# Mutating a minibinder against a transcriptional repressor

The target was a transcriptional repressor from the FCB group, possibly a single domain of it.

Target sequence: MNNMKRKTRQREIIKQVFQVESRPLNPMELLGLAQSRLSGISLATVYRAIKELVETEWLITVEMPGMALYYEINLHRHHHHFFCYSCSKVFEVEGCVPVETLTPKGFLLESHEIILSGQCSACMQG

Starting binder sequence: MSSDERFIRDVEKNMKSAFERQMKYMKSPEERREFEKEFEKEFVETMRELREDIRRRRRRRRRRR

Co-folded model of the target and the binder:
Amino acid sequence: MNNMKRKTRQREIIKQVFQVESRPLNPMELLGLAQSRLSGISLATVYRAIKELVETEWLITVEMPGMALYYEINLHRHHHHFFCYSCSKVFEVEGCVPVETLTPKGFLLESHEIILSGQCSACMQG
Amino acid sequence: MSSDERFIRDVEKNMKSAFERQMKYMKSPEERREFEKEFEKEFVETMRELREDIRRRRRRRRRRR
């Protein structure tokens, strides 16, 4: 397989991992999941793909306070996140919160971000 | 700071954070030393590859000008 076809295959595999997992991933999670599909994917390849996919707005960056960066597919819609302290996975939380009632009178709310924290269902069972 | 510089800093932060998390599971000083050596090798190789990729992209942009 020549370099151009290999790079295209590696990038598509990384996209497929995000599509299957449907949640924010950190680079080490992404590496492990991508390697299970195509051995020989390097960490540099993972970061190169992340850089390119963020630059084209296919991915967005998810910052967890005090933690490394996570990345997720850009769905172009409001959603929030749940961080599991036990396994360090991040999950998508759908829905709206009536944050307008928290906005001071006369203030214009332009953005908000909600991060929930606790234990995920898998970690509660273990 | 440029977007390339920020990207490299973010990679360094993510790799060091992952290293620290993994170190918590090392049981002996021997395991820690082996893991430190493997991490340093992986870190140097990854950073070298990413910096070279940035240089190649900058050379391509200059030629298109």
């Amino acid at each position: 397989m020549n370099n151009m076809k290999r790079k295209t295959r590696q990038r598509e595999i990384i996209k497929q991992v995000f599509q299957v997992e449907s949640r924010p991933l950190n680079p080490m999670e992404l590496l492990g999941l991508a390697q299970s599909r195509l051995s020989g994917i390097s960490l540099a390849t993972v970061y190169r793909a992340i850089k390119e996919l963020v630059e084209t707005e296919w991915l967005i960056t998810v910052e967890m306070p005090g933690m490394a960066l996570y990345y997720e597919i850009n769905l172009h819609r409001h959603h929030h996140h749940f961080f599991c302290y036990s396994c360090s996975k991040v999950f998508e939380v759908e829905g709206c919160v009536p944050v307008e009632t928290l906005t001071p009178k006369g203030f214009l709310l332009e953005s908000h971000e909600i991060i929930l924290s606790g234990q995920c269902s898998a970690c509660m069972q273990g | 700071m440029s977007s390339d510089e920020r990207f490299i800093r973010d990679v360094e932060k993510n790799m060091k954070s992952a290293f620290e998390r993994q170190m918590k599971y090392m049981k002996s000083p021997e395991e820690r030393r082996e893991f430190e050596k493997e991490f340093e090798k992986e870190f140097v190789e990854t950073m070298r590859e990413l910096r070279e990729d940035i240089r190649r992209r900058r050379r391509r942009r200059r030629r298109r000008r």

All structures and all effects on binding described here were computed, not measured.

## Candidate 1: V11I

V11, in the binder's first helix, packed against the target's Y47. The mutation V11I was predicted to be strongly unfavorable for binding.

The variant could not be placed on the target with confidence, so its contacts were unknown. Isoleucine is only one carbon larger than valine, which suggested a close fit with little tolerance for a change of shape. The starting sequence remained the working design.

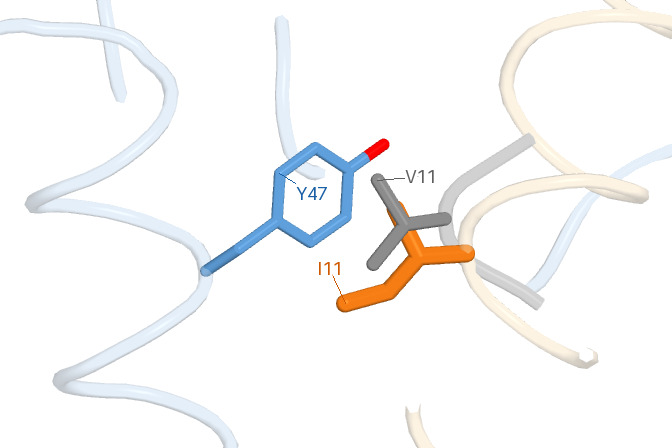
V11I beside the target's Y47, with the old side chain in gray, the new one in orange and target residues in blue. Throughout, dashed lines are the polar contacts of just the one model drawn; some don't hold up in repeat predictions, and the text doesn't count them.

## Candidate 2: V11M and T46Y

This candidate put methionine in place of the valine facing target Y47 and tyrosine in place of T46, which lay in the second helix against the target's L43 and A44. The variant was dropped, as it was predicted to bind far worse.

Again no reliable binding pose emerged. Both mutations enlarged side chains that already touched the target, so crowding was plausible, although neither could be blamed individually.

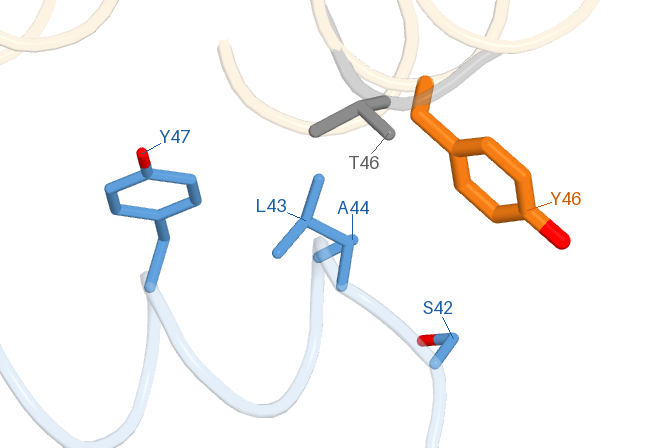
T46Y, overlaid on the working design's pose, with target residues S42, L43, A44 and Y47.

## Candidate 3: A18S

A18, in the first helix, only grazed the target's M28. Following A18S, predicted affinity increased relative to the working design.

Serine adds a hydroxyl group with little extra bulk, but S18 made the same marginal contact with M28, so the contacts did not explain the gain. The mutation was carried forward.

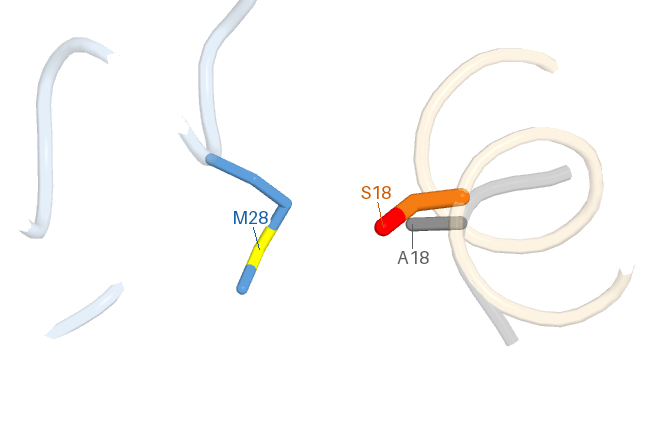
A18S near the target's M28.

## Candidate 4: F7W and Y25K

In the first helix, F7 rested on the target's Y47 and K51, while Y25 scarcely reached target S86. From the modelling, one would expect the F7W/Y25K variant to bind more tightly than the working design.

W7 kept both of phenylalanine's partners and added target I50, whereas K25 stayed at the fringe of S86. The larger indole ring, well suited to covering a tyrosine and the aliphatic stem of a lysine, was the likelier cause, though it was not tested alone. Both mutations joined the working design.

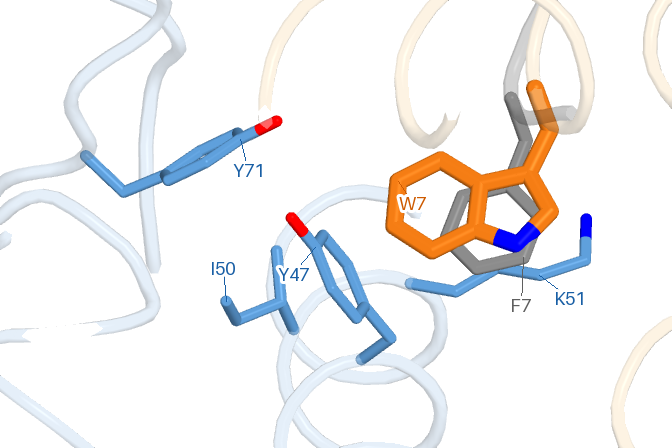
F7W with target residues Y47, I50, K51 and Y71.

## Candidate 5: W7E

Here glutamate replaced the tryptophan that covered target Y47, I50 and K51. Under W7E, computed binding was much worse.

The prediction no longer settled on a trustworthy complex. Glutamate could in principle have paired with K51, but it removed a broad ring and brought a charge to a largely nonpolar patch. Packing apparently mattered more here than an opposite charge, and W7 was kept.

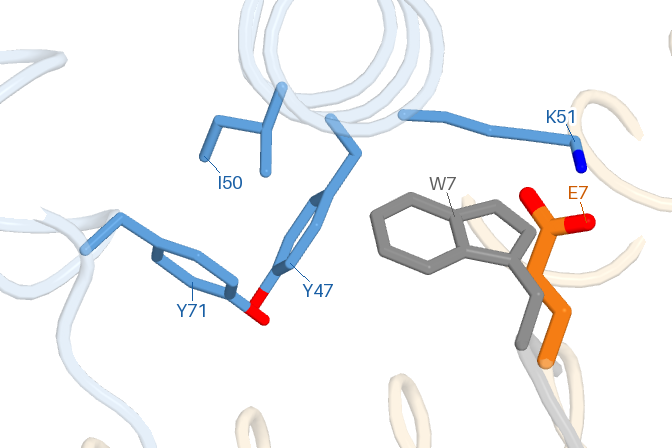
W7E, overlaid on the working design's pose, with target residues Y47, I50, K51 and Y71.

## Candidate 6: K25R and E49D

The binder's K25 made only slight contact with target S86. Its E49, in the second helix, packed against target A44 and formed a salt bridge with R48. Once K25R and E49D were introduced, the binder was predicted to hold the target more loosely.

R25 gained a hydrogen bond to the backbone of S86. D49 still touched A44 but lost the salt bridge, probably because aspartate is one carbon shorter. Even charge-preserving mutations thus altered the contacts, but which one caused the decline was unresolved. Neither was retained.

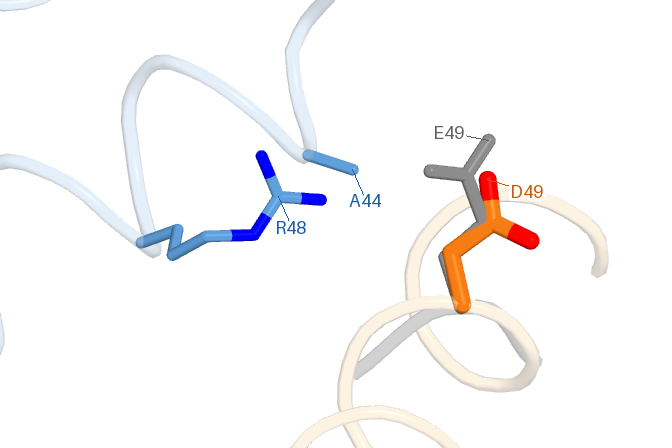
E49D with target residues A44 and R48.

## Candidate 7: K13I and D53S

K13, in the first helix, had no steady contact with the target. D53, in the second, both packed against target R48 and formed a salt bridge with it. Together, K13I and D53S were predicted to be unfavorable for binding.

I13 reached the target's M67 and W7 picked up R48, but S53 hardly touched that arginine. Losing the charge pair may have cost more than the new packing returned, although the mutations were not separated. The working design stayed as it was.

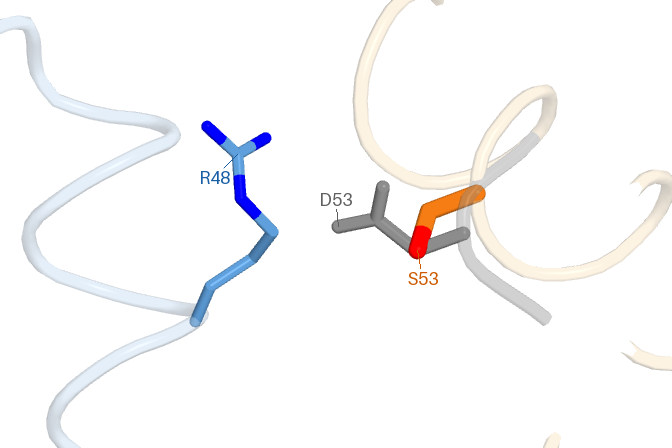
D53S beside the target's R48.

## Candidate 8: S17L, R21E and E42L

In the first helix, S17 brushed the target's loop residues G66 and A68, and R21 brushed target N26, A68 and S88. In the second, E42 lay against target L43. The triple variant was a keeper, predicted to bind better.

L17 packed against A68, E21 against M67, and L42 against both M28 and L43. Elsewhere, W7 gained contact with target R48, and E49 formed a hydrogen bond to target S42. Three salt bridges disappeared: binder D4 with target K51, binder E49 with target R48, and binder R57 with target E55.

Leucine suits alanine, methionine and leucine neighbors, so better nonpolar packing plausibly outweighed those losses. No single mutation could be credited, and all three were carried forward.

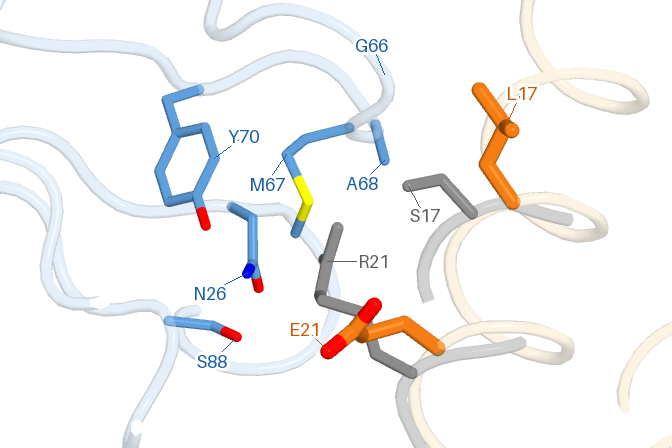
R21E and S17L with target residues N26, G66, M67, A68, Y70 and S88.

## Candidate 9: E49A

The binder's E49 now hydrogen-bonded to target S42 and packed against A44. Following E49A, predicted affinity was roughly maintained.

A49 lost the hydrogen bond and made only faint contact with A44, while L17 gained packing against target M67. Either the glutamate contributed little in this design or the new contact compensated for it. With no clear gain, E49 stayed.

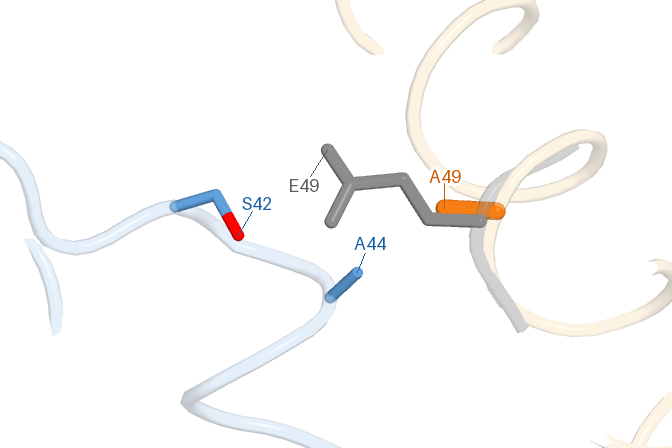
E49A with target residues S42 and A44.

## Candidate 10: W7K and N14L

W7 lay across target Y47, R48 and K51. N14, two turns along the same helix, packed against target A68 and L69 and hydrogen-bonded to the L69 backbone. One would expect the W7K/N14L variant, as modelled, to bind far more weakly than the working design.

No dependable pose was found. Lysine removed the ring and brought a positive charge toward R48 and K51, while leucine could not make asparagine's side-chain hydrogen bond. Given the result for W7E, losing tryptophan might have been enough, leaving the effect of N14L unknown. Both mutations were discarded.

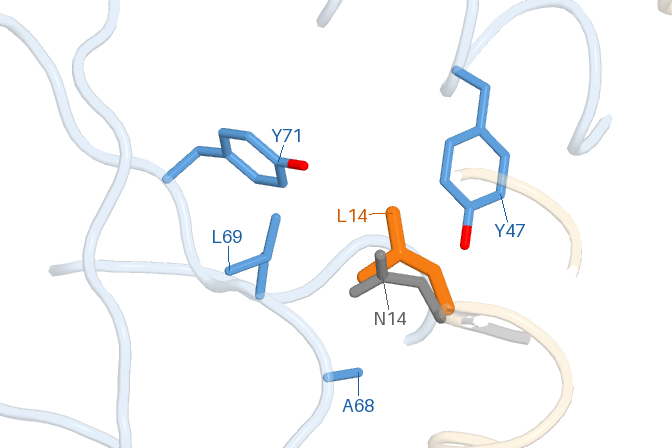
N14L, overlaid on the working design's pose, with target residues Y47, A68, L69 and Y71.

## Candidate 11: R9M, R51L and R64A

None of these binder arginines, R9 in the first helix or R51 and R64 in the second, touched the target consistently. Under R9M, R51L and R64A, predicted binding was essentially unaffected.

The replacements also stayed clear of the target, and the binder's L50 lost contact with target Y47. Removing positive charge outside the interface seemed to matter little, and the working design was unchanged.

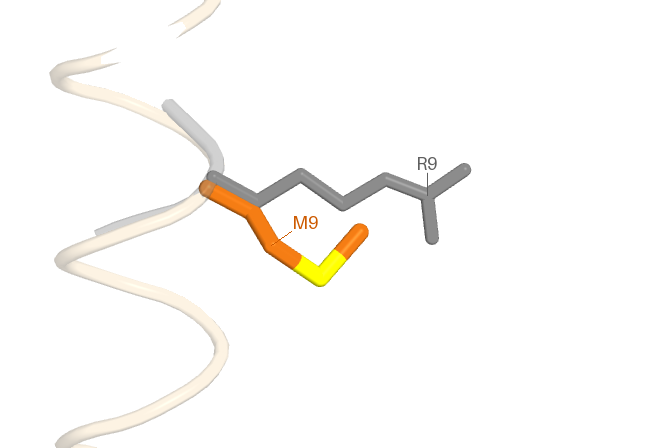
R9M, with no target residue close enough to be drawn.

## Candidate 12: L17K and E21D

The binder's L17 and E21 packed against the target's A68 and M67, respectively. With L17K and E21D in place, the binder was predicted to bind about as before.

K17 packed against M67 and A68 and hydrogen-bonded to the G66 backbone. D21 kept M67 and hydrogen-bonded to the A68 backbone. Meanwhile, N14 gave up A68 and L69, including its backbone bond, for a hydrogen bond to target Y47. The loop appeared to accept several arrangements, with gains offsetting losses. The mutations were not adopted.

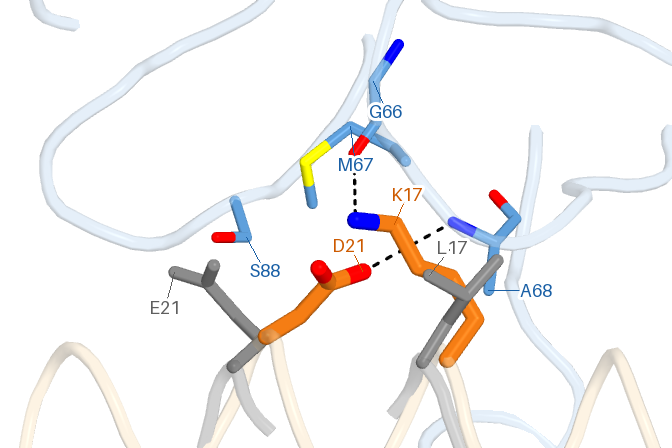
L17K and E21D with target residues G66, M67, A68 and S88.

## Candidate 13: R63A

R63, near the end of the binder's second helix, had no lasting target contact. R63A was predicted to be neutral for binding.

A63 made no steady contact either. Elsewhere, N14 exchanged target L69 for packing and a hydrogen bond with Y47, L50 left Y47, and binder R60 approached the like-charged target K7. Such distant shifts may have reflected variation between predicted poses more than any direct effect. R63 was retained.

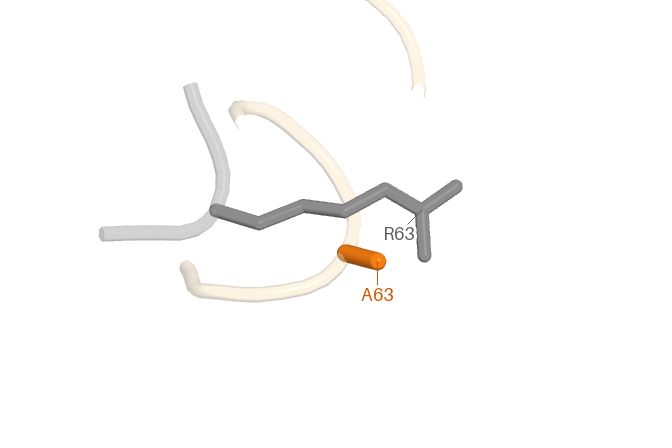
R63A, which had no target residue near enough to show.

## Candidate 14: N14Q, R51L and R59A

N14 touched target A68 and L69 and bonded to the L69 backbone, whereas the binder's R51 and R59 had no steady target partners. The variant brought no real gain or loss in predicted binding.

The longer Q14 preserved the packing but not the hydrogen bond, suggesting that this bond was dispensable. L51 and A59 remained off the interface, and L50 again lost target Y47. None of the mutations was carried forward.

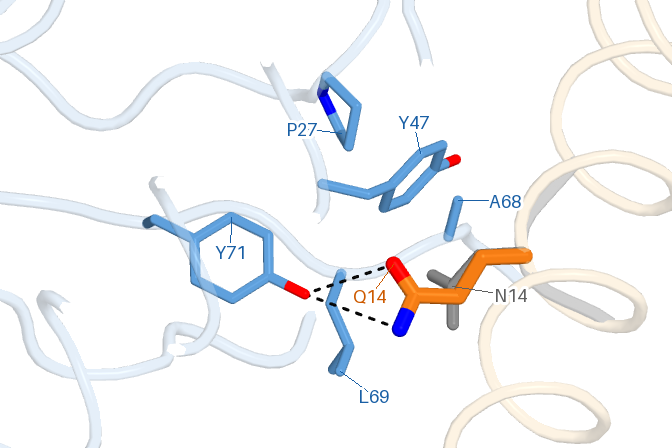
N14Q with target residues P27, Y47, A68, L69 and Y71.

## Candidate 15: V11W and L42I

V11 still sat against target Y47, and the binder's L42 against target M28 and L43. Following V11W and L42I, predicted affinity decreased sharply.

W11 touched target P27, L43, V46, Y47 and I50, while I42 kept only L43. Binder W7 gained target V54 but lost R48, and M15 traded Y47 for M28. Binder D4 regained its salt bridge with target K51, and E49 lost its bond to target S42.

More contacts did not mean a better fit. The bulky ring may have displaced its neighbors, consistent with the other enlargements of V11, though L42I could also have contributed. The variant was rejected.

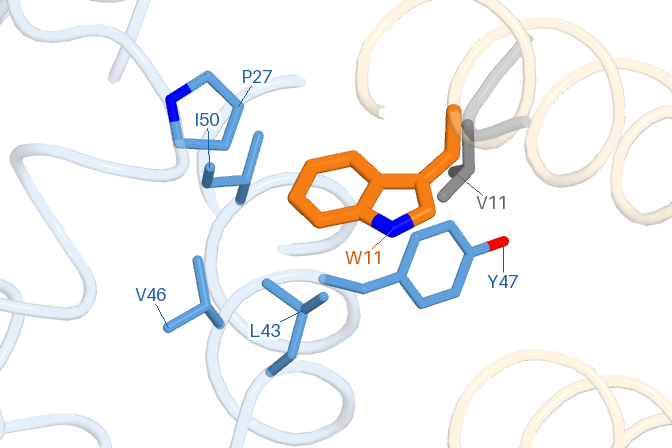
V11W with target residues P27, L43, V46, Y47 and I50.

## Candidate 16: E49W

Tryptophan replaced the binder glutamate that bonded to target S42 and packed against A44. From the prediction, one would expect E49W to bind more weakly than the working design.

W49 kept A44 but lost the hydrogen bond. Although L17 gained target M67, D53 stopped packing against target R48, and binder R57 came near the like-charged target K7 and R48. Since alanine had been tolerated here, the ring's bulk was a likelier cause than the missing bond. E49 was kept.

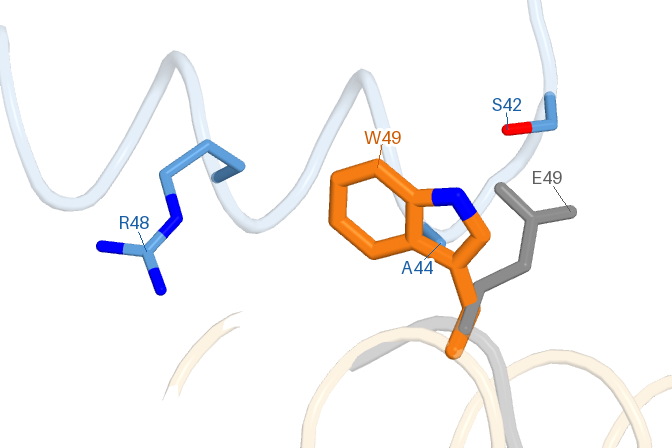
E49W with target residues S42, A44 and R48.

## The final design

The best design was candidate 8, carrying F7W, S17L, A18S, R21E, Y25K and E42L. It had a confidently modelled interface and was predicted to bind far better than the starting binder.

Final binder sequence: MSSDERWIRDVEKNMKLSFEEQMKKMKSPEERREFEKEFEKLFVETMRELREDIRRRRRRRRRRR

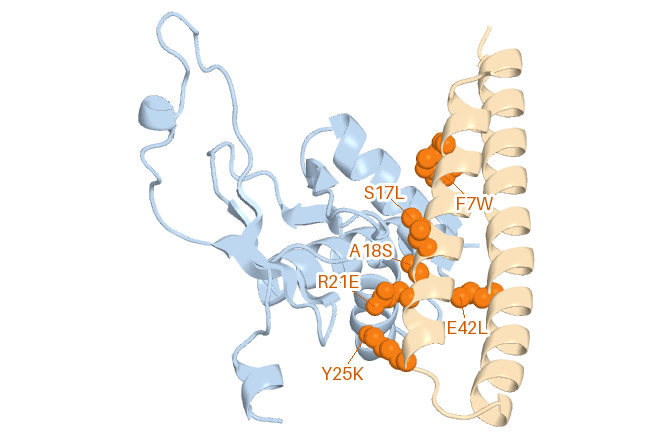
The final complex, with the target in pale blue, the binder in pale orange and side chains that differ from the start as orange spheres.

## What this target wants from a binder

The predictions favored close nonpolar packing around the target's Y47, supplied by binder W7, V11, M15 and L50. Position 7 did best with a large aromatic ring and poorly in both variants that made it charged. Position 11 favored valine, as every candidate with a larger residue there fared much worse.

Beside this patch, the best design covered target M28, L43 and A44 with L42 and T46, and paired the acidic D53 with target R48. Position 49 accepted glutamate or alanine, but tryptophan was disfavored. Serine was preferred to alanine at position 18, for unclear reasons.

The target's loop from G66 to L69 was more forgiving, accepting either N or Q at binder position 14 and either L17/E21 or K17/D21. Replacing arginines outside the interface brought no predicted benefit. Overall, the predictions favored keeping the aromatic anchor and the D53 salt bridge, covering nonpolar neighbors with moderately sized side chains, and avoiding extra bulk at positions 11 and 49.